# Side-chain preferences at a nanobody interface with a NUDIX hydrolase

The starting design was a nanobody that rested all three of its complementarity-determining regions (CDRs) on a NUDIX hydrolase from Actinomycetes, covering several strands, the end of a helix and the C-terminal tail. Nothing was tested at the bench: all structures and binding effects were computed.

Target sequence: MGVGLIVVDAEGRVLLGRRIKAGEDPSWCLPGGHVEAGETIEQAAAREAEEEAGIDGTKPEVFAIGVQTTGSGVTAGAVATWPGTPPEVREPDVLESWGWYDPAALPEPLYPPSAMSLATWRGLPPPAGWRVYPVAAS

Starting nanobody sequence: ELQLVESGGGLVQAGGSLTVSCAASGFTIVAFNMGWSRQAPGKERELVAYINPAGIRNYEDTVKGRFTISRDNAKNTLYLQMNSLKPEDTAMYYCARLRPGDLGYEYWGQGTQVTVSG

Folding the sequences together gives this model.
């Protein structure tokens, strides 16, 4: 199970990384990764933001669970206010850069789990190949 | 601590205009669905306008063309501009943060009273 974290700055821009993982076509993705044993989804989102981008102190709120309709992929979408730490490239073999993007003009192509999370957060229909279950914030 | 504080309510004559404001703290309003609801005496609370993170605005049919929701991200403040006010617009107006999927209320303020005299 994975999680993607939408980190939002004061201007409403979102943080995306240029994903360059070997064996994949390049894409743009949210900070994120696998949920490890013993973690909540929120804890995994915060940990991945710190590990990949050096952003400490996020308070993620999960809003959706996405399931791929033609596979076994399951990922959560979460959102957090940017705490103000400038993003860093900490995993250059996978993510070559971080940038801030207007949600109305996102770069293409998006990594598919990130596309699902961003579409849901924007109030748009899920992308083809995804079924999305909304999660109430507690 | 999350807070939503409404202001700008008051007494206005029918046909008049009024802007109500909502100052948010503890989160950035641009990251969330934000809305205005209202409750008149003896009636259920109704969502009258909302704006999502993409800036897409939605209105209840009876206020379309008269009310405009907006936000100032630098001030972390939500607004409702109300024009061509009618006595039936008299209500307590609440600022709210809404869930992305079902528009349920997550947080709301204490409200600001708008009274429209005929």
């Amino acid at each position: 199970m994975g999680v993607g974290l939408i980190v939002v700055d004061a201007e409403g821009r979102v943080l995306l990384g240029r994903r360059i993982k070997a064996g994949e076509d390049p894409s743009w993705c949210l900070p994120g990764g696998h949920v490890e044993a013993g973690e909540t989804i929120e804890q995994a989102a915060a940990r991945e933001a710190e590990e990949e981008a050096g952003i400490d102190g996020t308070k993620p709120e999960v809003f959706a669970i996405g399931v791929q309709t033609t596979g076994s992929g399951v990922t959560a979408g979460a959102v957090a206010t940017w705490p103000g730490t400038p993003p860093e490239v900490r995993e250059p073999d996978v993510l070559e850069s971080w940038g801030w993007y207007d949600p109305a003009a996102l770069p293409e192509p998006l990594y598919p789990p990130s596309a699902m999370s961003l579409a849901t957060w924007r109030g748009l229909p899920p992308p083809a190949g995804w079924r999305v279950y909304p999660v109430a914030a507690s | 601590e999350l807070q939503l504080v409404e202001s700008g309510g008051g007494l206005v004559q029918a046909g008049g205009s009024l802007t109500v404001s909502c100052a948010a703290s503890g989160f950035t309003i641009v990251a969330f669905n934000m809305g205005w609801s209202r409750q008149a005496p003896g009636k259920e609370r109704e969502l009258v306008a909302y704006i999502n993170p993409a800036g897409i605005r939605n209105y209840e049919d009876t206020v379309k063309g008269r009310f405009t929701i907006s936000r100032d991200n630098a001030k972390n403040t939500l607004y409702l501009q109300m024009n061509s006010l009618k006595p039936e617009d008299t209500a307590m107006y609440y600022c709210a943060r809404l869930r992305p999927g079902d528009l349920g209320y997550e947080y709301w303020g204490q409200g600001t009273q708008v009274t429209v005299s005929g």

Residues are numbered sequentially along each chain, not by an antibody scheme. In CDR1, V30 lay against target G12, A31 touched V8 and formed a backbone hydrogen bond to W121, and F32 covered E61 and V79. In CDR2, N52 hydrogen-bonded to the backbone of target R122, while P53 and A54 rested on W121 and R122, respectively. In CDR3, R97 formed a salt bridge with target E61, P100 met F63, and R99 and E106 reached the tail at A136 and A137.

Each step mutated the working design, meaning the best nanobody so far.

## The three loops and their footprint

Step 1 combined V30G and P53Y, replacing residues that touched target G12 and W121. The pair was predicted to weaken binding and was discarded. No reliable bound arrangement emerged, so the lost valine side chain, the bulky tyrosine or both could have been responsible.

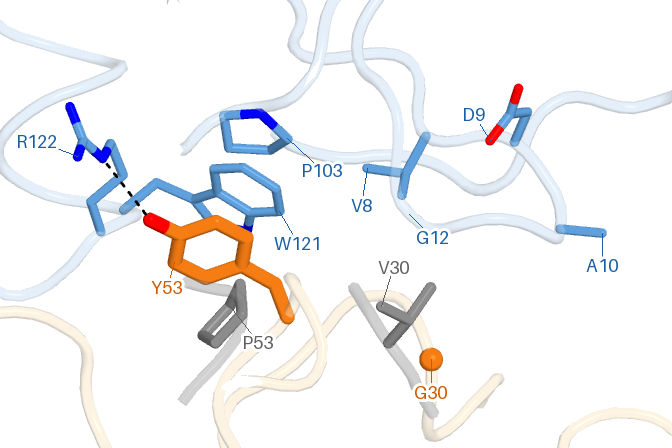
V30G and P53Y near target V8, G12, W121 and R122, with old side chains in gray, new ones in orange and target residues in blue. In every panel, a dashed line is a polar contact in that particular model; the text counts only contacts that most of the models share.

Step 2, Y107F, removed the hydroxyl from a CDR3 tyrosine that had no persistent target contact. Predicted binding was essentially unchanged, and the tyrosine stayed. Phenylalanine found no lasting partner either, suggesting that the hydroxyl mattered little here.

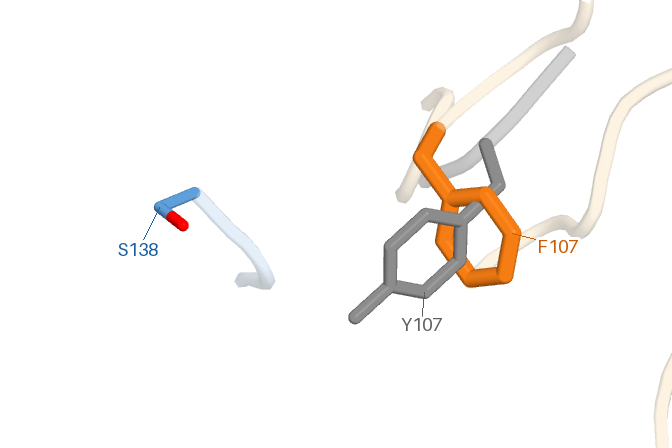
Y107F shown with target S138.

In step 3, A54V and R99M altered the residues lying against target R122 and A136. The combination was computed to be neutral and was not kept. V54 touched target P103 as well as R122, and M99 still met A136. Methionine may have stood in for the aliphatic stem of arginine, although opposing effects of the two mutations could also have cancelled.

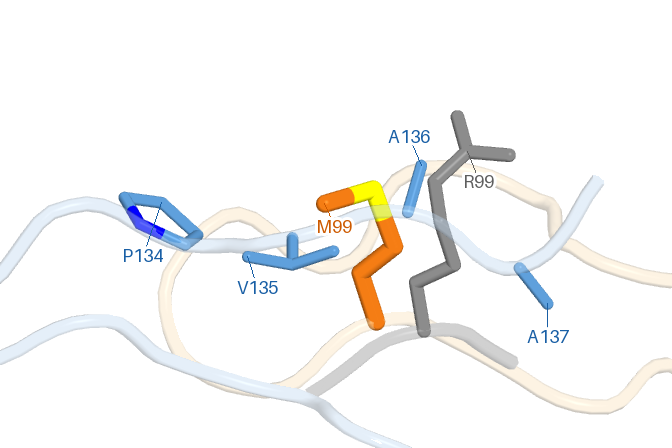
R99M beside target P134, V135, A136 and A137.

Step 4 paired A31V, at the contact with target V8 and W121, with F32H, at the contact with E61 and V79. This variant was predicted to bind worse and was set aside. Its placement was uncertain. Crowding by valine and the greater polarity of histidine were both plausible causes, but could not be separated.

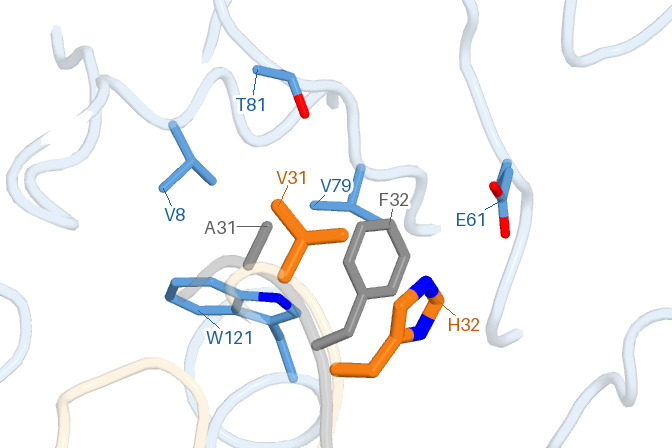
A31V and F32H among target V8, E61, V79, T81 and W121.

Step 5 introduced V30T alone, where valine lay against target G12. The mutation was computed to be unfavorable, leaving the starting sequence as the working design. The model could not settle on a bound position. Because threonine resembles valine in shape, the cost may have come from exchanging a methyl group for a hydroxyl.

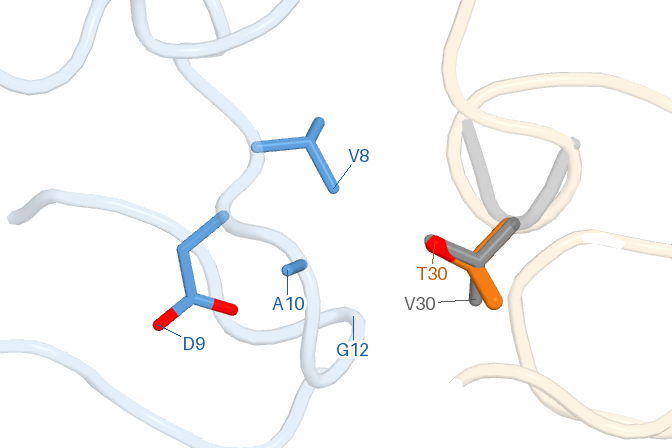
V30T next to target V8, D9, A10 and G12.

## The strands, the helix and the tail

Step 6 combined T28S and E106D. Binder T28 had only grazed target D9, A10 and T81, while E106 touched A137 and lay close to the like-charged target E61. Together the mutations were predicted to strengthen binding, and both entered the working design.

S28 settled against target T81. D106 kept the A137 contact, added a hydrogen bond to its backbone and no longer sat close to E61. Elsewhere, binder P100 gained contact with W121 and Y107 with A137, while V30 left G12 and A54 left R122. The shorter acid plausibly eased repulsion and secured the tail, although neither mutation was tested alone.

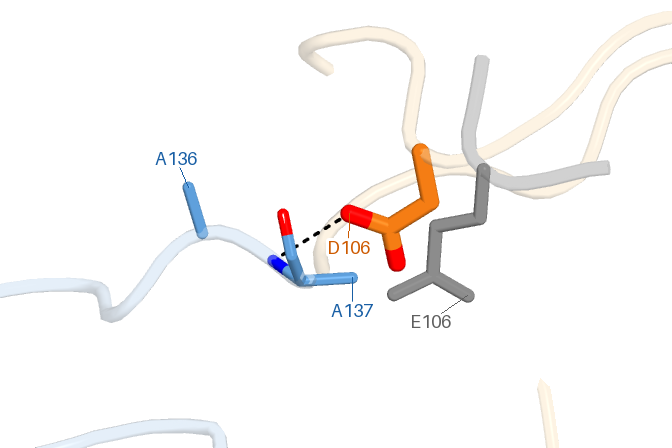
E106D alongside target A136 and A137.

Step 7, P53M, replaced the proline resting on target W121. The variant was predicted to bind far worse and was dropped. With no dependable model of the complex, the cause remained open, but a long, flexible side chain may have been a poor substitute for a compact ring that restrains the backbone.

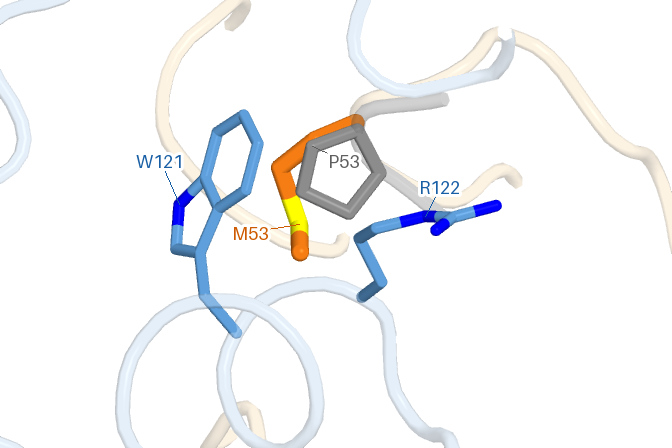
P53M beside target W121 and R122.

Step 8 made A31V by itself, at the alanine that touched target V8 and hydrogen-bonded to W121. It was predicted to weaken binding, so alanine remained. Valine preserved both interactions and reached V79, and binder R99 gained contact with P134. However, binder S28, F32 and P100 lost their respective contacts with T81, E61 and W121. The branched side chain apparently made room by shifting the surrounding interface.

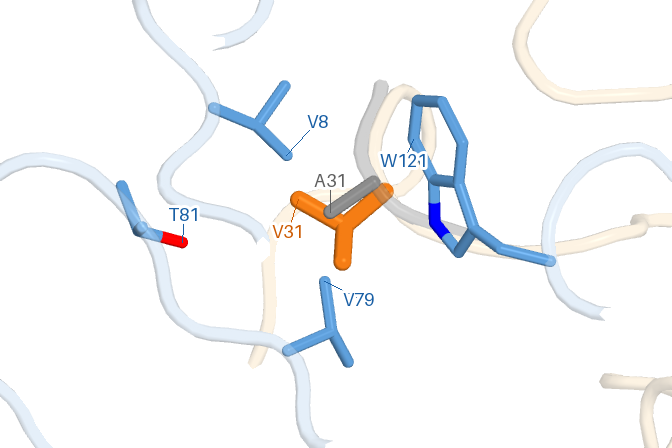
A31V among target V8, V79, T81 and W121.

Step 9, A31F, put an aromatic ring at the same site against target V8 and W121. This was computed to be strongly unfavorable and was rejected. The nanobody could no longer be placed reliably. Taken with the valine result, this suggested a space that tolerated larger side chains progressively less well.

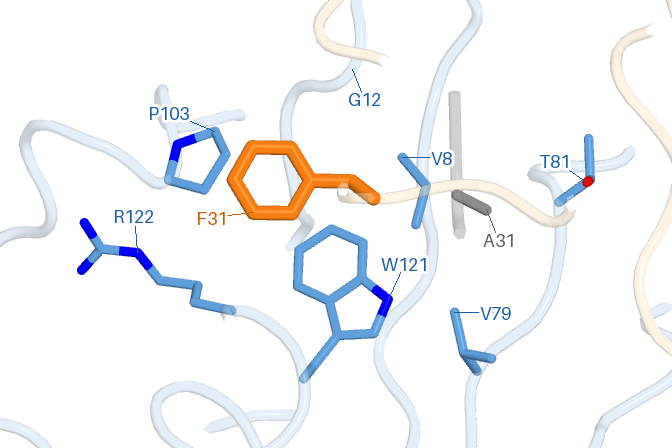
A31F with surrounding target residues, including V8, V79, T81 and W121.

Step 10 joined G101D and Y107H in CDR3, where the glycine had brushed target T120 and P134 and the tyrosine had rested on A137. Binding was predicted to be much weaker, and neither mutation was retained. No trustworthy contacts could be read from the model. A carboxylate near the nonpolar P134 may have been costly, as may the loss of the tyrosine ring.

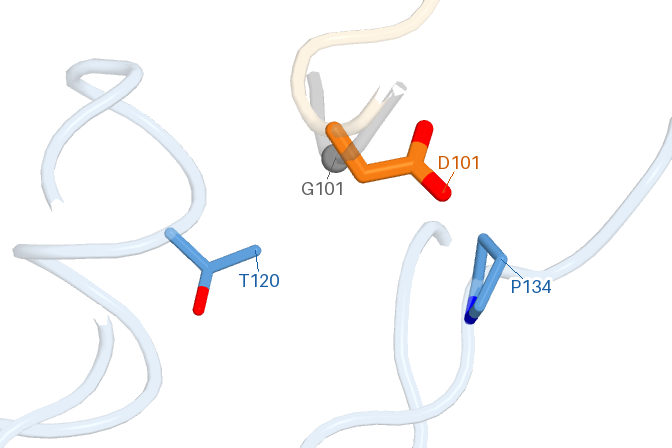
G101D near target T120 and P134.

## Around target P103, R122 and P134

In step 11, A54G removed a methyl group that by then lay against target P103. The variant was predicted to bind better and became the working design. Glycine made only glancing contact with target P103, A104 and R122, so added packing did not explain the gain. Its backbone freedom may have let CDR2 turn more comfortably.

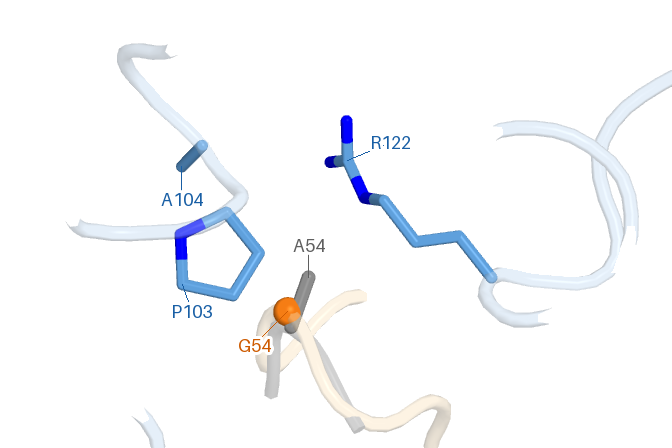
A54G facing target P103, A104 and R122.

Step 12 combined R57I, at a CDR2 position without lasting target contact, with G101V, where glycine skimmed target T120. The pair was computed to be favorable, and both were carried forward. I57 still had no regular partner, whereas V101 packed against target P134. This hydrophobic contact was the more evident explanation, though an indirect contribution from R57I could not be excluded.

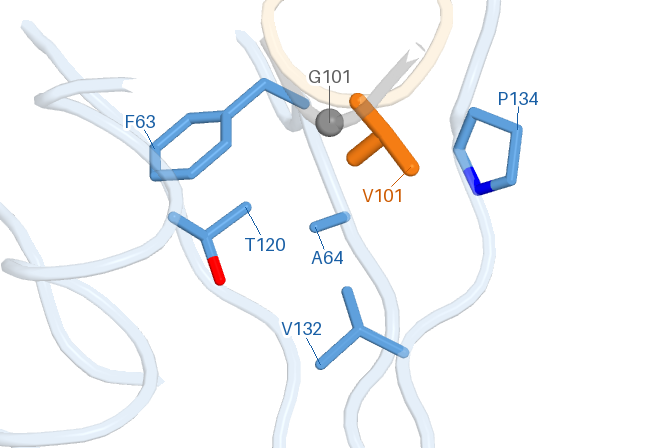
G101V among target F63, A64, T120, V132 and P134.

Step 13 introduced P53I at the contact with target W121. The mutation was predicted to weaken binding and was not adopted. Isoleucine touched both W121 and R122, but binder N52 lost its hydrogen bond to the R122 backbone, and binder D102 lost a contact with P134. The extra packing seemed to come at the expense of the loops' seating.

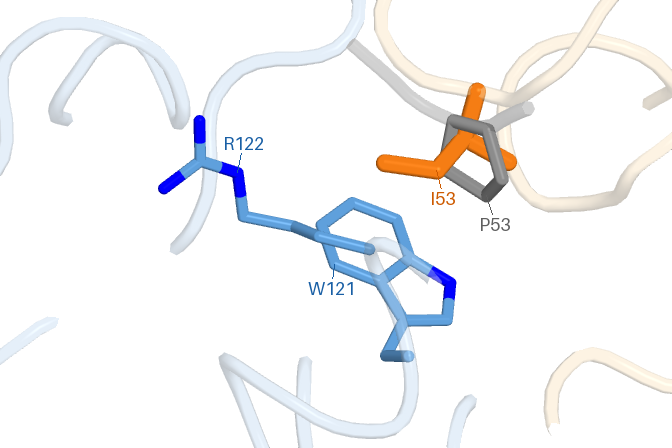
P53I next to target W121 and R122.

In step 14, P53W replaced the same proline on target W121 with the largest side chain. The variant was predicted to bind far worse, and proline stayed. Tryptophan contacted target P103, W121 and R122 and hydrogen-bonded to the backbones of the latter two, yet the same N52 and D102 interactions disappeared. Every replacement tried here was consistent with proline holding a loop geometry worth more than additional local contacts.

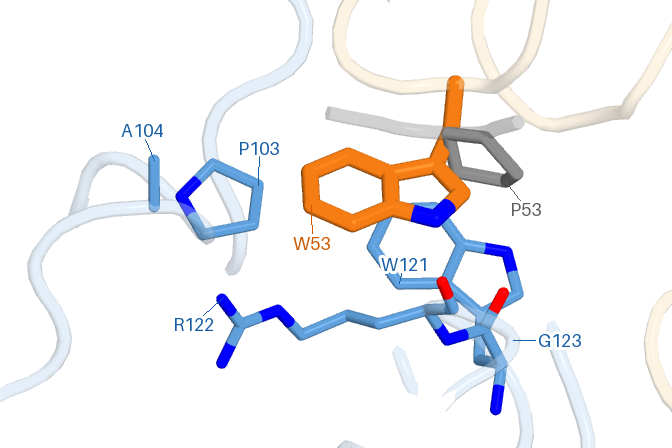
P53W with target P103, A104, W121, R122 and G123.

## The end of the helix and its neighboring loops

Step 15, N33M, changed a CDR1 asparagine that lightly touched target W121. It was predicted to strengthen binding and joined the working design. Methionine only grazed target G123, and binder S28 lost its contact with T81, so the contacts did not account for the result. Better packing within the nanobody was one possibility.

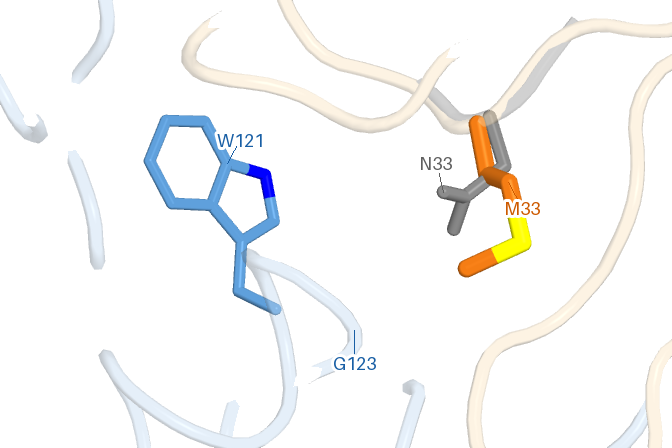
N33M near target W121 and G123.

Step 16, G54N, added a polar side chain where glycine made faint contact with target P103. The change was computed to be unfavorable, and glycine was kept. Asparagine lay against P103 and R122, while binder I56 lost its contact with target L124. As valine had also brought no gain in its paired test, filling this space appeared to offer less than leaving the loop free.

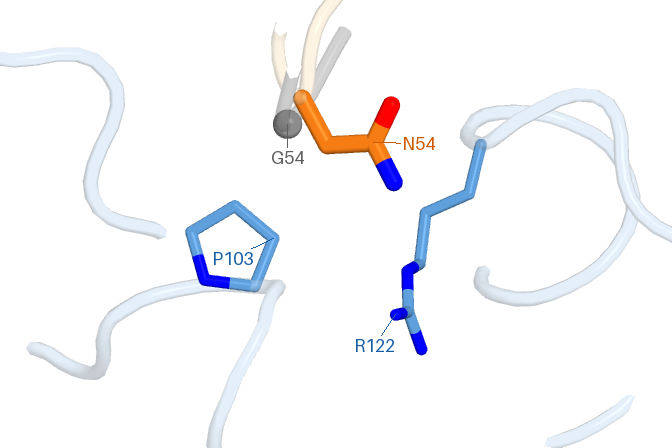
G54N beside target P103 and R122.

## The interface as a whole

The best design was the one reached at step 15, carrying T28S, N33M, A54G, R57I, G101V and E106D. It was predicted to bind far better than the starting nanobody, and its interface was modelled with confidence.

Final nanobody sequence: ELQLVESGGGLVQAGGSLTVSCAASGFSIVAFMMGWSRQAPGKERELVAYINPGGIINYEDTVKGRFTISRDNAKNTLYLQMNSLKPEDTAMYYCARLRPVDLGYDYWGQGTQVTVSG

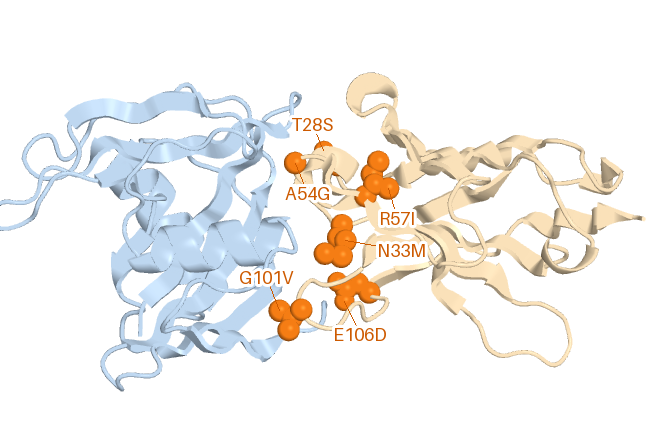
The final complex, with the target in pale blue, the binder in pale orange and side chains that differ from the start as orange spheres.

On the target's strands, the predictions favored a small alanine at binder position 31, against V8 and hydrogen-bonded to nearby W121. The aromatic F32 over E61 and V79, the salt bridge from R97 to E61 and P100 on F63 persisted, though none was varied alone. At the helix end, they favored proline at 53 and glycine at 54, with N52 bonded to the target R122 backbone and I56 against L124.

Along the tail, the preferred design placed a compact hydrophobic valine at 101, joined by D102, on target P134, and R99 on A136. A short acid at 106 and the aromatic Y107 engaged A137. Support for V101 and D106 came from paired mutations. Valine at 30 and methionine at 33 were also preferred, despite little direct contact in the final complex.

The predictions argued against enlarging binder position 31, replacing P53, or placing threonine at 30 or asparagine at 54. More tentatively, they disfavored a charge at 101 and a long acid near target E61. Added bulk was unfavorable when its new contacts displaced those already holding the loops against the target.